# Designing an antibody Fv against a HigA antidote protein

How does a binder grip a surface that mixes charge with grease? On this target, a HigA-family addiction module antidote protein from Desulfobulbales, the site combines an acid-rich helix, a short loop and neighbouring hydrophobic side chains. Charged groups give up water reluctantly, while nonpolar ones favor burial, and a binder has to accommodate both.

All structures and outcomes here are model predictions, so experiments could tell a different story.

Target sequence: MGAMHNPPHPGEIIKEDVLEAEGISVTEASRQLGVSRVTLSRLLNGKSGISVDMALRLSQWLGTTPELWLRMQDSCDLWQAGKTKRPKVKPLQSRETTSSPS

Starting Fv: VH: QVQLQQSGAELVRPGASVTLSCKASGYDTTVSIIHWVKQTPVHGLEWIGTIDLEEDETAYNQKFKGKAILTAGKSSSTAYMELRSLTSEDSAVYYCTGIKHGVYYWGQGTLVTVSA VL: DVVMTQTPLSLPVSLGDQASISCRSSQSLGTPLGKYLLHWYLQKPGQSPNLLIYKGDNRASGVPDRFSGSGSGTDFTLKISRVEAEDLGVYFCSQDRKKPITFGGGTKLEIK

Co-folded model of the target and the binder:
């Protein structure tokens, strides 16, 4: 149940599957994306999530849809949130309906 | 074009340490990621670890933790690998390899021979 | 660790033959970006490995078009359409999708 075996943070995908795989430094990637190095570094290390603005930049840079990045963020968020206990929520009760055909 | 120049062959005694170097050079080259790879006839090619020359960050194959120490000379674009407590099992050719635009460039290799 | 299994270990050929080398990984090498982090190298005697194919099917600069890579998921193939003398040596696949980076055991392409 280690964190590294669960849905990857989108920052991890960018760091490993883009930057490391292509040999691009954080400095150069931030320059190409038009963001500060600090902003990108926080994302790559999982200290921030992907904003809509970043998803749009990444989609242009990498030729993906912005939804790809946002869905990865959501999957990661749901898995992380699921590790915390929550009060039980009952299913919405439907009213009984009765009909008398005749 | 990226060129990686490795230090020369080493003949060392068991128990000693040795430091190998890998210098990136060439026109218009910025190589930030250097991998080190060991090659023996018995085990083939084995990744030792990676150093990011810009971030000064390392990652190691667990098999080589404690054996290999990766460092960098940032201003000289040089990666270093120290091999400690040498045994005959450390006799191998050691390569560095760097990545630029998704393409791997390999150094010429350094032969390390550990002999009593 | 991702285990890379290469077959055959030795591949004797006549010049002009087609050659095919298989590489199978113990885990999928696909990324969410639709790429496969699987690479092919040729190591000639006395030389370092030289990249032939990167990311499954992309020929490296200067590599003749008789070399092609294919495959997906866990099953990858390198093909040489007409073997020439300069193609002889040991071929390796490698993956860098997951650390540790791992290599296949090699396939020696040699003359019958």
């Amino acid at each position: 149940m280690g964190a590294m075996h669960n849905p990857p943070h989108p920052g991890e995908i960018i760091k490993e599957d883009v930057l490391e795989a292509e040999g691009i430094s954080v400095t150069e990637a931030s320059r190409q994306l038009g963001v500060s190095r600090v902003t990108l570094s926080r994302l790559l290390n999982g200290k921030s999530g992907i904003s809509v603005d970043m998803a749009l930049r990444l989609s242009q840079w990498l030729g993906t849809t912005p939804e790809l990045w946002l869905r990865m963020q959501d999957s990661c968020d749901l898995w992380q949130a699921g590790k915390t206990k929550r009060p039980k929520v009952k299913p919405l009760q439907s009213r009984e309906t009765t009909s008398s055909p005749s | 074009q990226v060129q990686l120049q490795q230090s020369g062959a080493e003949l060392v005694r068991p128990g000693a340490s040795v430091t190998l170097s890998c210098k990136a050079s060439g026109y218009d080259t910025t190589v930030s990621i250097i991998h080190w790879v060991k090659q023996t006839p018995v085990h083939g090619l084995e990744w030792i670890g990676t150093i990011d020359l810009e971030e000064d960050e390392t990652a190691y194959n667990q098999k080589f933790k404690g054996k290999a120490i990766l460092t960098a000379g940032k201003s000289s674009s040089t990666a270093y690998m120290e091999l400690r407590s040498l045994t005959s099992e450390d006799s191998a050719v050691y390569y560095c390899t760097g990545i630029k635009h998704g393409v791997y460039y390999w150094g010429q290799g350094t032969l390390v021979t550990v002999s009593a | 660790d991702v285990v890379m299994t290469q077959t055959p270990l030795s591949l004797p050929v006549s010049l002009g033959d087609q050659a095919s080398i298989s590489c199978r990984s113990s885990q999928s090498l696909g990324t969410p970006l639709g790429k496969y982090l699987l690479h092919w190298y040729l190591q000639k005697p006395g030389q370092s490995p030289n990249l032939l194919i990167y990311k499954g099917d992309n020929r490296a600069s200067g590599v003749p078009d008789r070399f092609s890579g294919s495959g997906s998921g866990t099953d990858f193939t390198l093909k040489i359409s007409r073997v020439e003398a300069e193609d002889l040596g040991v071929y390796f696949c490698s993956q860098d999708r997951k650390k540790p980076i791992t290599f296949g055991g090699g396939t020696k392409l040699e003359i019958k």

Numbering runs sequentially along each chain rather than following an antibody scheme. Binder residues carry VH or VL, and all others belong to the target. Each variant makes one replacement in the working design, the best so far, and is compared with it.

## VL Arg97 to Lys

Is binding preserved with VL Arg97 to Lys? It is predicted to be preserved and improved. In CDR-L3, arginine forms a salt bridge with target Asp17. Lysine keeps that bridge and also packs against the aspartate.

Elsewhere, VL Pro32 reaches Leu68, VL Leu33 reaches Leu62, and VH Ser32 hydrogen-bonds to the Gly23 backbone. The slimmer cation may let the surfaces settle closer. This variant becomes the working design.

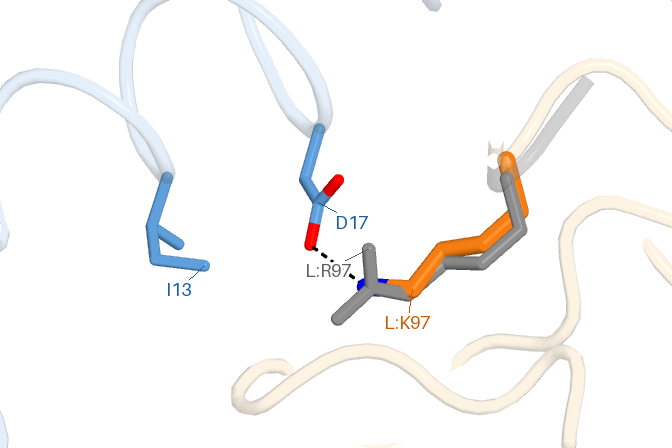
VL Arg97 to Lys, with the old side chain gray, the new one orange and target Ile13 and Asp17 blue. The close-ups each come from a single predicted structure, whose polar contacts are dashed; the description keeps to bonds found in a majority of the models.

## VH Ser32 to Phe

Is VH Ser32 to Phe an upgrade or a downgrade? Neither: the prediction is a sideways move. This CDR-H1 position trades its hydrogen bond to the Gly23 backbone for packing against Ser25, while VH Ile99 gains contact with Ala21. The changes plausibly cancel, and serine stays.

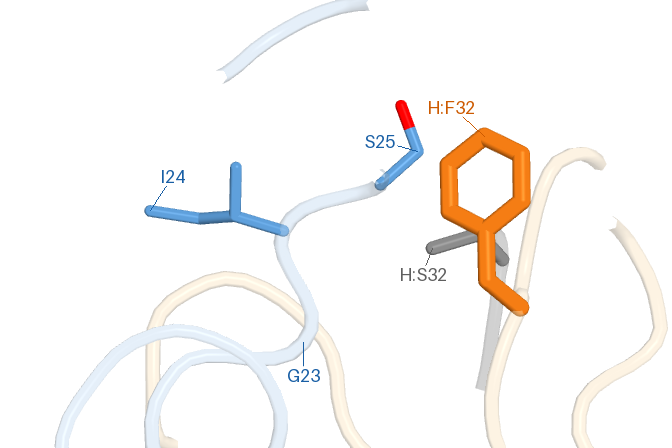
VH Ser32 to Phe beside target Gly23, Ile24 and Ser25.

## VL Leu37 to Trp

Would ordering VL Leu37 to Trp give you a better binder? No, a far worse one is expected. The CDR-L1 leucine rests against Asp17 and Ala21 on the acidic helix. With tryptophan, no reliable bound arrangement emerges, which suggests that the indole is too large for this space. Leucine stays.

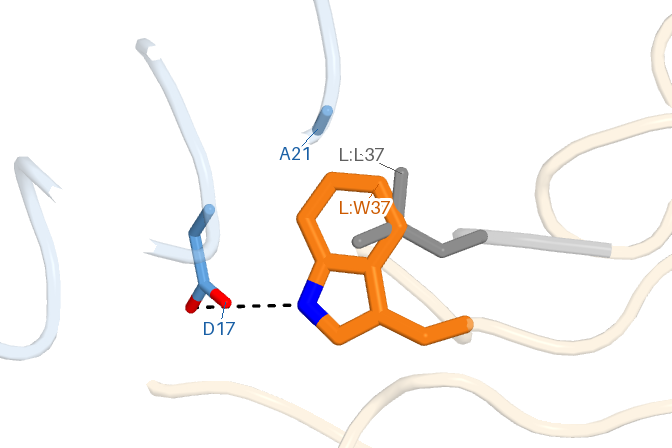
VL Leu37 to Trp beside target Asp17 and Ala21.

## VL Leu33 to Phe

Is VL Leu33 to Phe predicted to be the better binder? No, the two are comparable. Leucine in CDR-L1 touches Leu62 and Trp69. Phenylalanine keeps Trp69 and exchanges Leu62 for Asp17, Val18 and Thr64.

VH Glu57 gains a salt bridge with Lys15 and VH Glu54 a hydrogen bond to the Val26 backbone, but VH Glu54 leaves Ser25 and VH Ser32 loses its bond to Gly23. The patch seems to accept either hydrophobic side chain, and the working design is unchanged.

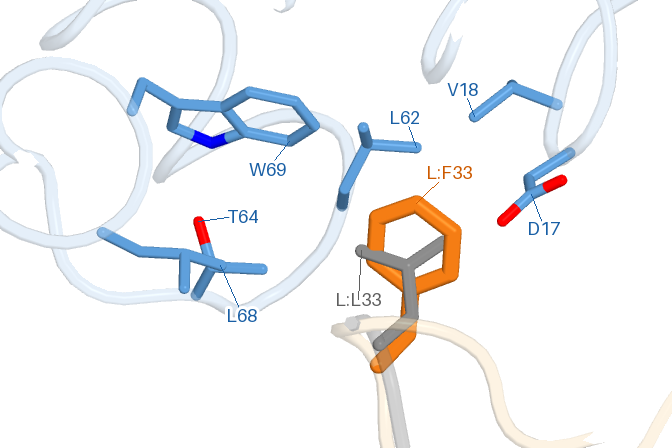
VL Leu33 to Phe among target Asp17, Val18, Leu62, Thr64, Leu68 and Trp69.

## VL Lys35 to Glu

Does VL Lys35 to Glu improve complementarity? Yes, modelled binding improves. The local contacts do not explain it: the CDR-L1 lysine has no lasting partner on the target, and glutamate brings a like charge near Glu22.

Farther away, VH Glu54 gains hydrogen bonds to the Val26 and Thr27 backbone, and VH Glu57 pairs with Lys15. The benefit may be indirect, although similar contacts accompanied VL Leu33 to Phe with no net gain. The glutamate joins VL Lys97 in the working design.

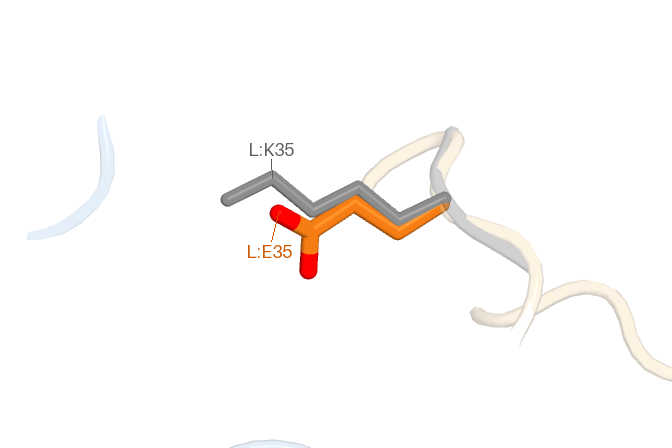
VL Lys35 to Glu, with no target residue near enough to draw.

## VH Ser32 to Arg

What is VH Ser32 to Arg likely to do to binding? It is predicted to diminish it. Serine now only grazes Gly23, Ile24 and Ser25, whereas arginine hydrogen-bonds to the Ile24 backbone and packs against Ser25.

However, VH Glu55 loses contact with Val26, and the bridge from VH Glu57 to Lys15 disappears. Since phenylalanine was tolerated earlier, bulk alone is an unlikely cause; the added charge may disturb the acidic CDR-H2. Serine stays.

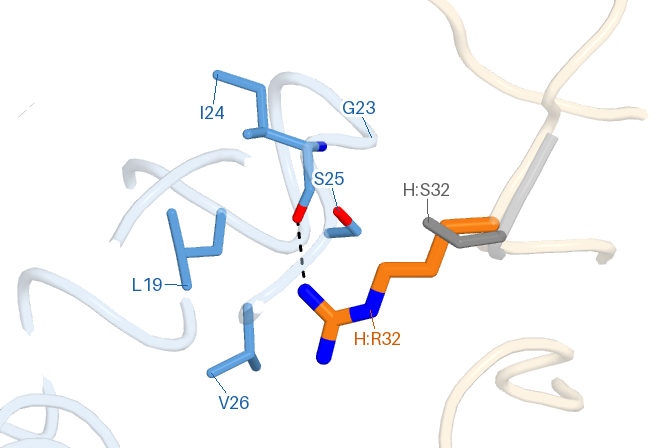
VH Ser32 to Arg beside target Leu19, Gly23, Ile24, Ser25 and Val26.

## VL Lys55 to Asn

Does binding survive VL Lys55 to Asn? No, it is predicted to fall sharply. The CDR-L2 lysine forms a salt bridge with Glu22, and the variant has no convincing placement on the target. Asparagine, shorter and neutral, probably leaves that carboxylate poorly compensated. Lysine stays.

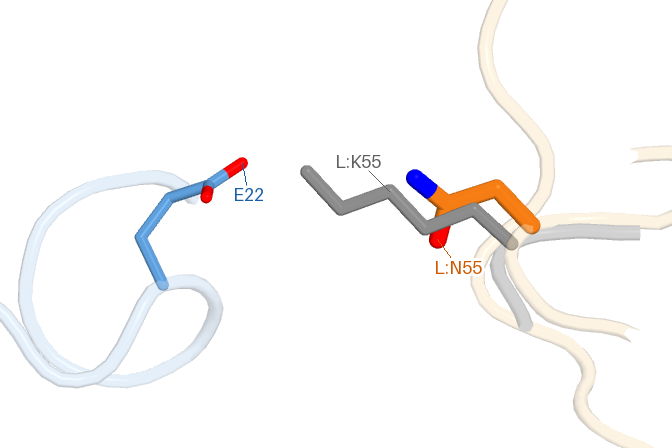
VL Lys55 to Asn near target Glu22, with the variant laid onto the earlier design's pose.

## VH Ile33 to Thr

Is VH Ile33 to Thr an upgrade or a downgrade? It is a predicted downgrade. Isoleucine in CDR-H1 just brushes Gly23, while threonine makes no consistent target contact, and VH Glu55 slips off Val26. A smaller, more polar side chain seems to give this part of the interface less support. The replacement is dropped.

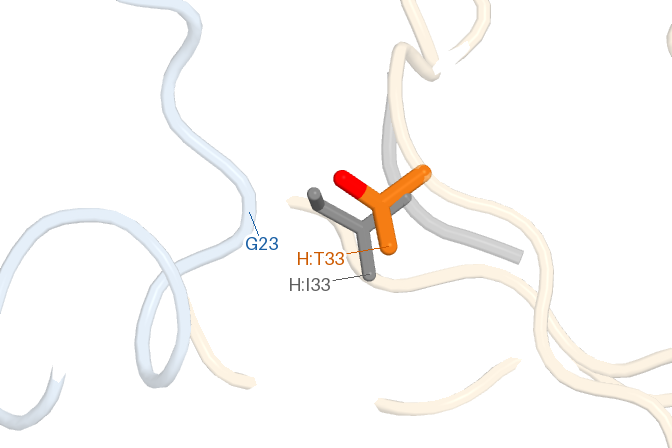
VH Ile33 to Thr near target Gly23.

## VH Ile99 to Val

Would VH Ile99 to Val give you a better binder? No, an equivalent one is expected. Both residues pack from CDR-H3 against Glu22 and Gly23, so the extra carbon of isoleucine appears to matter little. The working design keeps isoleucine.

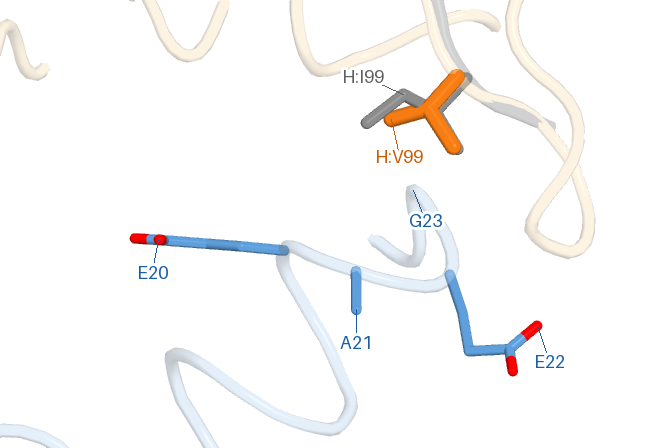
VH Ile99 to Val beside target Glu20, Ala21, Glu22 and Gly23.

## VL Asp57 to Ser

Is VL Asp57 to Ser predicted to bind better? No, about equally. Neither side chain holds a contact with the target from this CDR-L2 position, which may be why removing the charge has little effect. VH Glu54 gains a hydrogen bond to Ser25 without shifting the outcome. Aspartate stays.

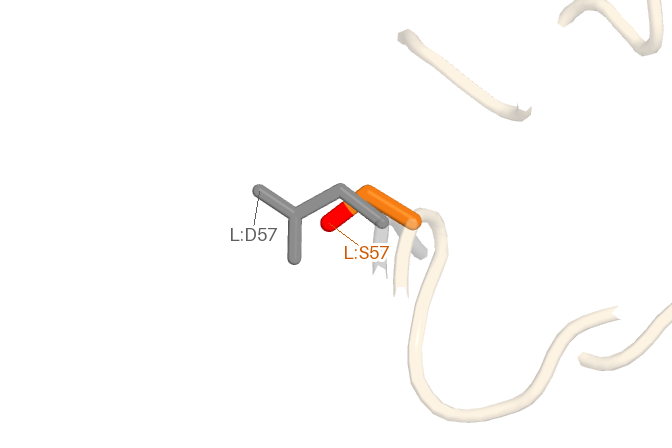
VL Asp57 to Ser, with no target residue close enough to show.

## VH Gly102 to Asp

Does VH Gly102 to Asp improve the fit? No, predicted binding worsens. This CDR-H3 glycine hydrogen-bonds through its backbone to both the backbone and the side chain of Glu22. Aspartate keeps the backbone pairing, loses the other bond and presses a like charge against the glutamate.

New packing of VL Leu37 on Asp17 and VL Lys55 on Glu22 does not compensate. Crowding, repulsion or both may be responsible, and glycine stays.

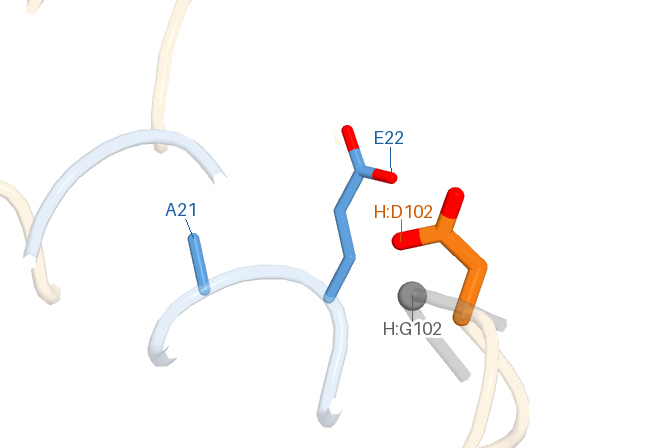
VH Gly102 to Asp beside target Ala21 and Glu22.

## VL Ile101 to Phe

What is VL Ile101 to Phe likely to do to binding? Probably nothing, by the prediction. Neither residue engages the target steadily from this CDR-L3 position, so the ring seems to add bulk where there is nothing to meet. It is not carried forward.

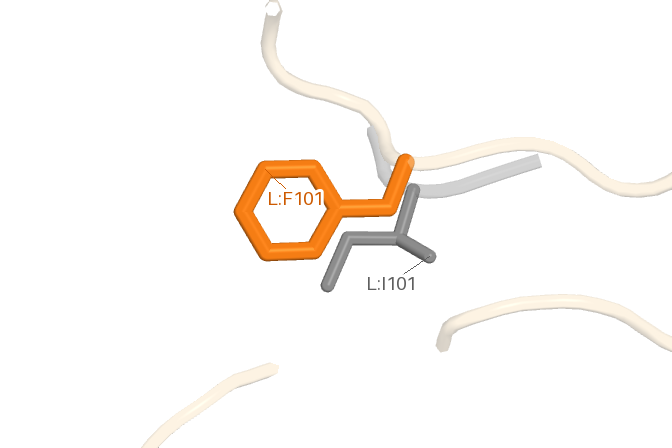
VL Ile101 to Phe, with no target residue within drawing range.

## VL Lys99 to Ile

Is binding preserved with VL Lys99 to Ile? No, a large loss is predicted. The CDR-L3 lysine forms a salt bridge with Glu20, and without it the modelled complex becomes unreliable. A branched hydrocarbon offers the carboxylate neither charge nor a hydrogen bond, which likely explains the loss. Lysine stays.

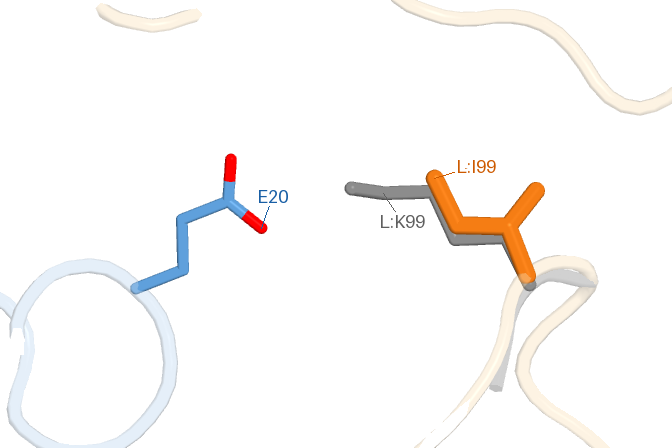
VL Lys99 to Ile near target Glu20, with the variant superimposed on the earlier design's pose.

## VH Ile33 to Tyr

Is VH Ile33 to Tyr an upgrade or a downgrade? It is a predicted upgrade. Where isoleucine only skims Gly23, tyrosine packs against Leu19, Glu20, Gly23 and Ile24 and hydrogen-bonds to the Ile24 backbone. VH Glu54 also exchanges its bond to the Val26 backbone for one to Ser25.

Together with the threonine result, this suggests an underfilled space where the helix meets the loop, suited to a long ring with a polar tip. Tyrosine enters the working design.

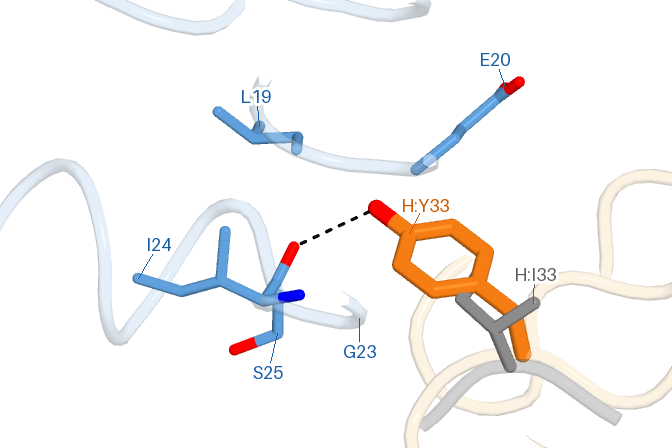
VH Ile33 to Tyr among target Leu19, Glu20, Gly23, Ile24 and Ser25.

## VH Gly102 to Val

Would ordering VH Gly102 to Val get you a better binder? No, a worse one is predicted. Like aspartate, valine packs against Glu22 and keeps the backbone pairing but loses glycine's bond to the side chain. VL Lys55 again packs on Glu22, and VH Glu54 switches from Ser25 back to Val26.

Valine is neutral, so repulsion cannot explain both results. More likely, an added side chain hinders the close approach that glycine allows. Glycine stays.

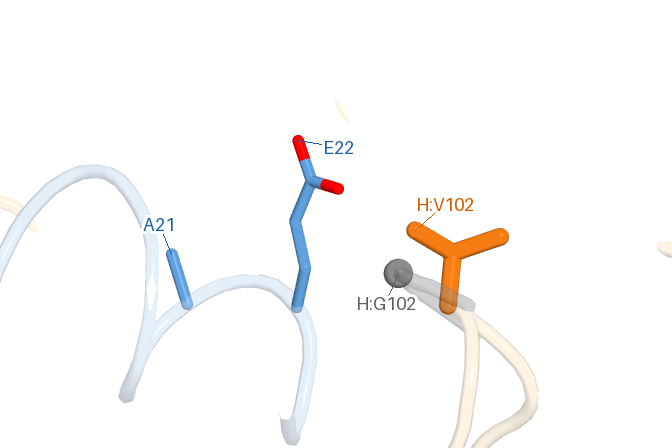
VH Gly102 to Val beside target Ala21 and Glu22.

## VL Asp96 to Trp

Is VL Asp96 to Trp predicted to be the better binder? No, it is predicted to be worse. The CDR-L3 aspartate lightly touches Ala21, and tryptophan finds no stable target contact. VH Gly102 loses its bond to the Glu22 side chain, and VH Glu54 trades Ser25 for Val26. The large ring may unsettle neighbouring CDR-H3. Aspartate stays.

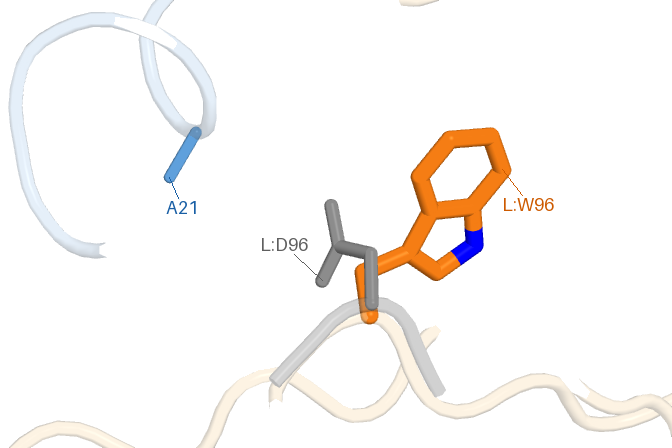
VL Asp96 to Trp near target Ala21.

## The resulting design

The best design combines VL Arg97 to Lys, VL Lys35 to Glu and VH Ile33 to Tyr. It is predicted to bind far better than the starting Fv, with a confidently modelled interface.

Final Fv: VH: QVQLQQSGAELVRPGASVTLSCKASGYDTTVSYIHWVKQTPVHGLEWIGTIDLEEDETAYNQKFKGKAILTAGKSSSTAYMELRSLTSEDSAVYYCTGIKHGVYYWGQGTLVTVSA VL: DVVMTQTPLSLPVSLGDQASISCRSSQSLGTPLGEYLLHWYLQKPGQSPNLLIYKGDNRASGVPDRFSGSGSGTDFTLKISRVEAEDLGVYFCSQDKKKPITFGGGTKLEIK

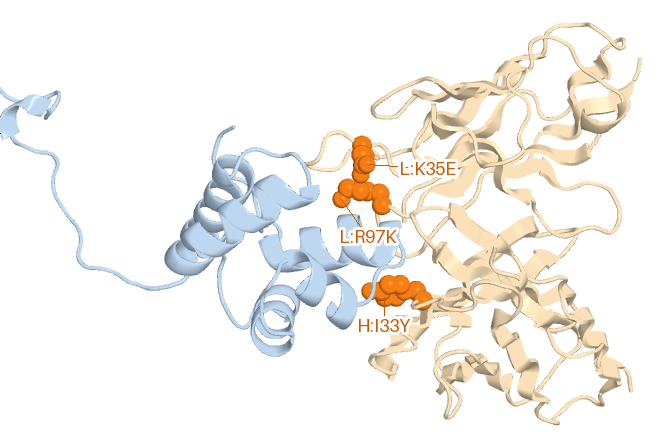
The whole final complex, with the target pale blue, the binder pale orange and side chains that differ from the start as orange spheres.

## What this target wants

The predictions favor positive partners for the acidic helix: VL Lys97 at Asp17, VL Lys99 at Glu20 and VL Lys55 at Glu22. The backbone of VH His101 and VH Gly102 also holds Glu22, with glycine preferred at VH position 102. Charge preference is local, since VH Glu54 and VH Glu55 face Arg37, VH Glu57 faces Lys15, and VL Glu35 helps for unclear reasons.

For packing, they favor VH Tyr33 at the junction of helix and loop, leucine-sized bulk at VL position 37, and isoleucine or valine at VH position 99. VL Pro32 and leucine or phenylalanine at VL position 33 cover the hydrophobic patch around Trp69 and Met72.

They argue against neutralizing VL Lys55 or VL Lys99, placing tryptophan at VL position 37 or 96, adding a side chain at VH Gly102, shrinking VH position 33 to threonine, or putting arginine at VH position 32. A new contact is expected to help most when the existing ones survive it.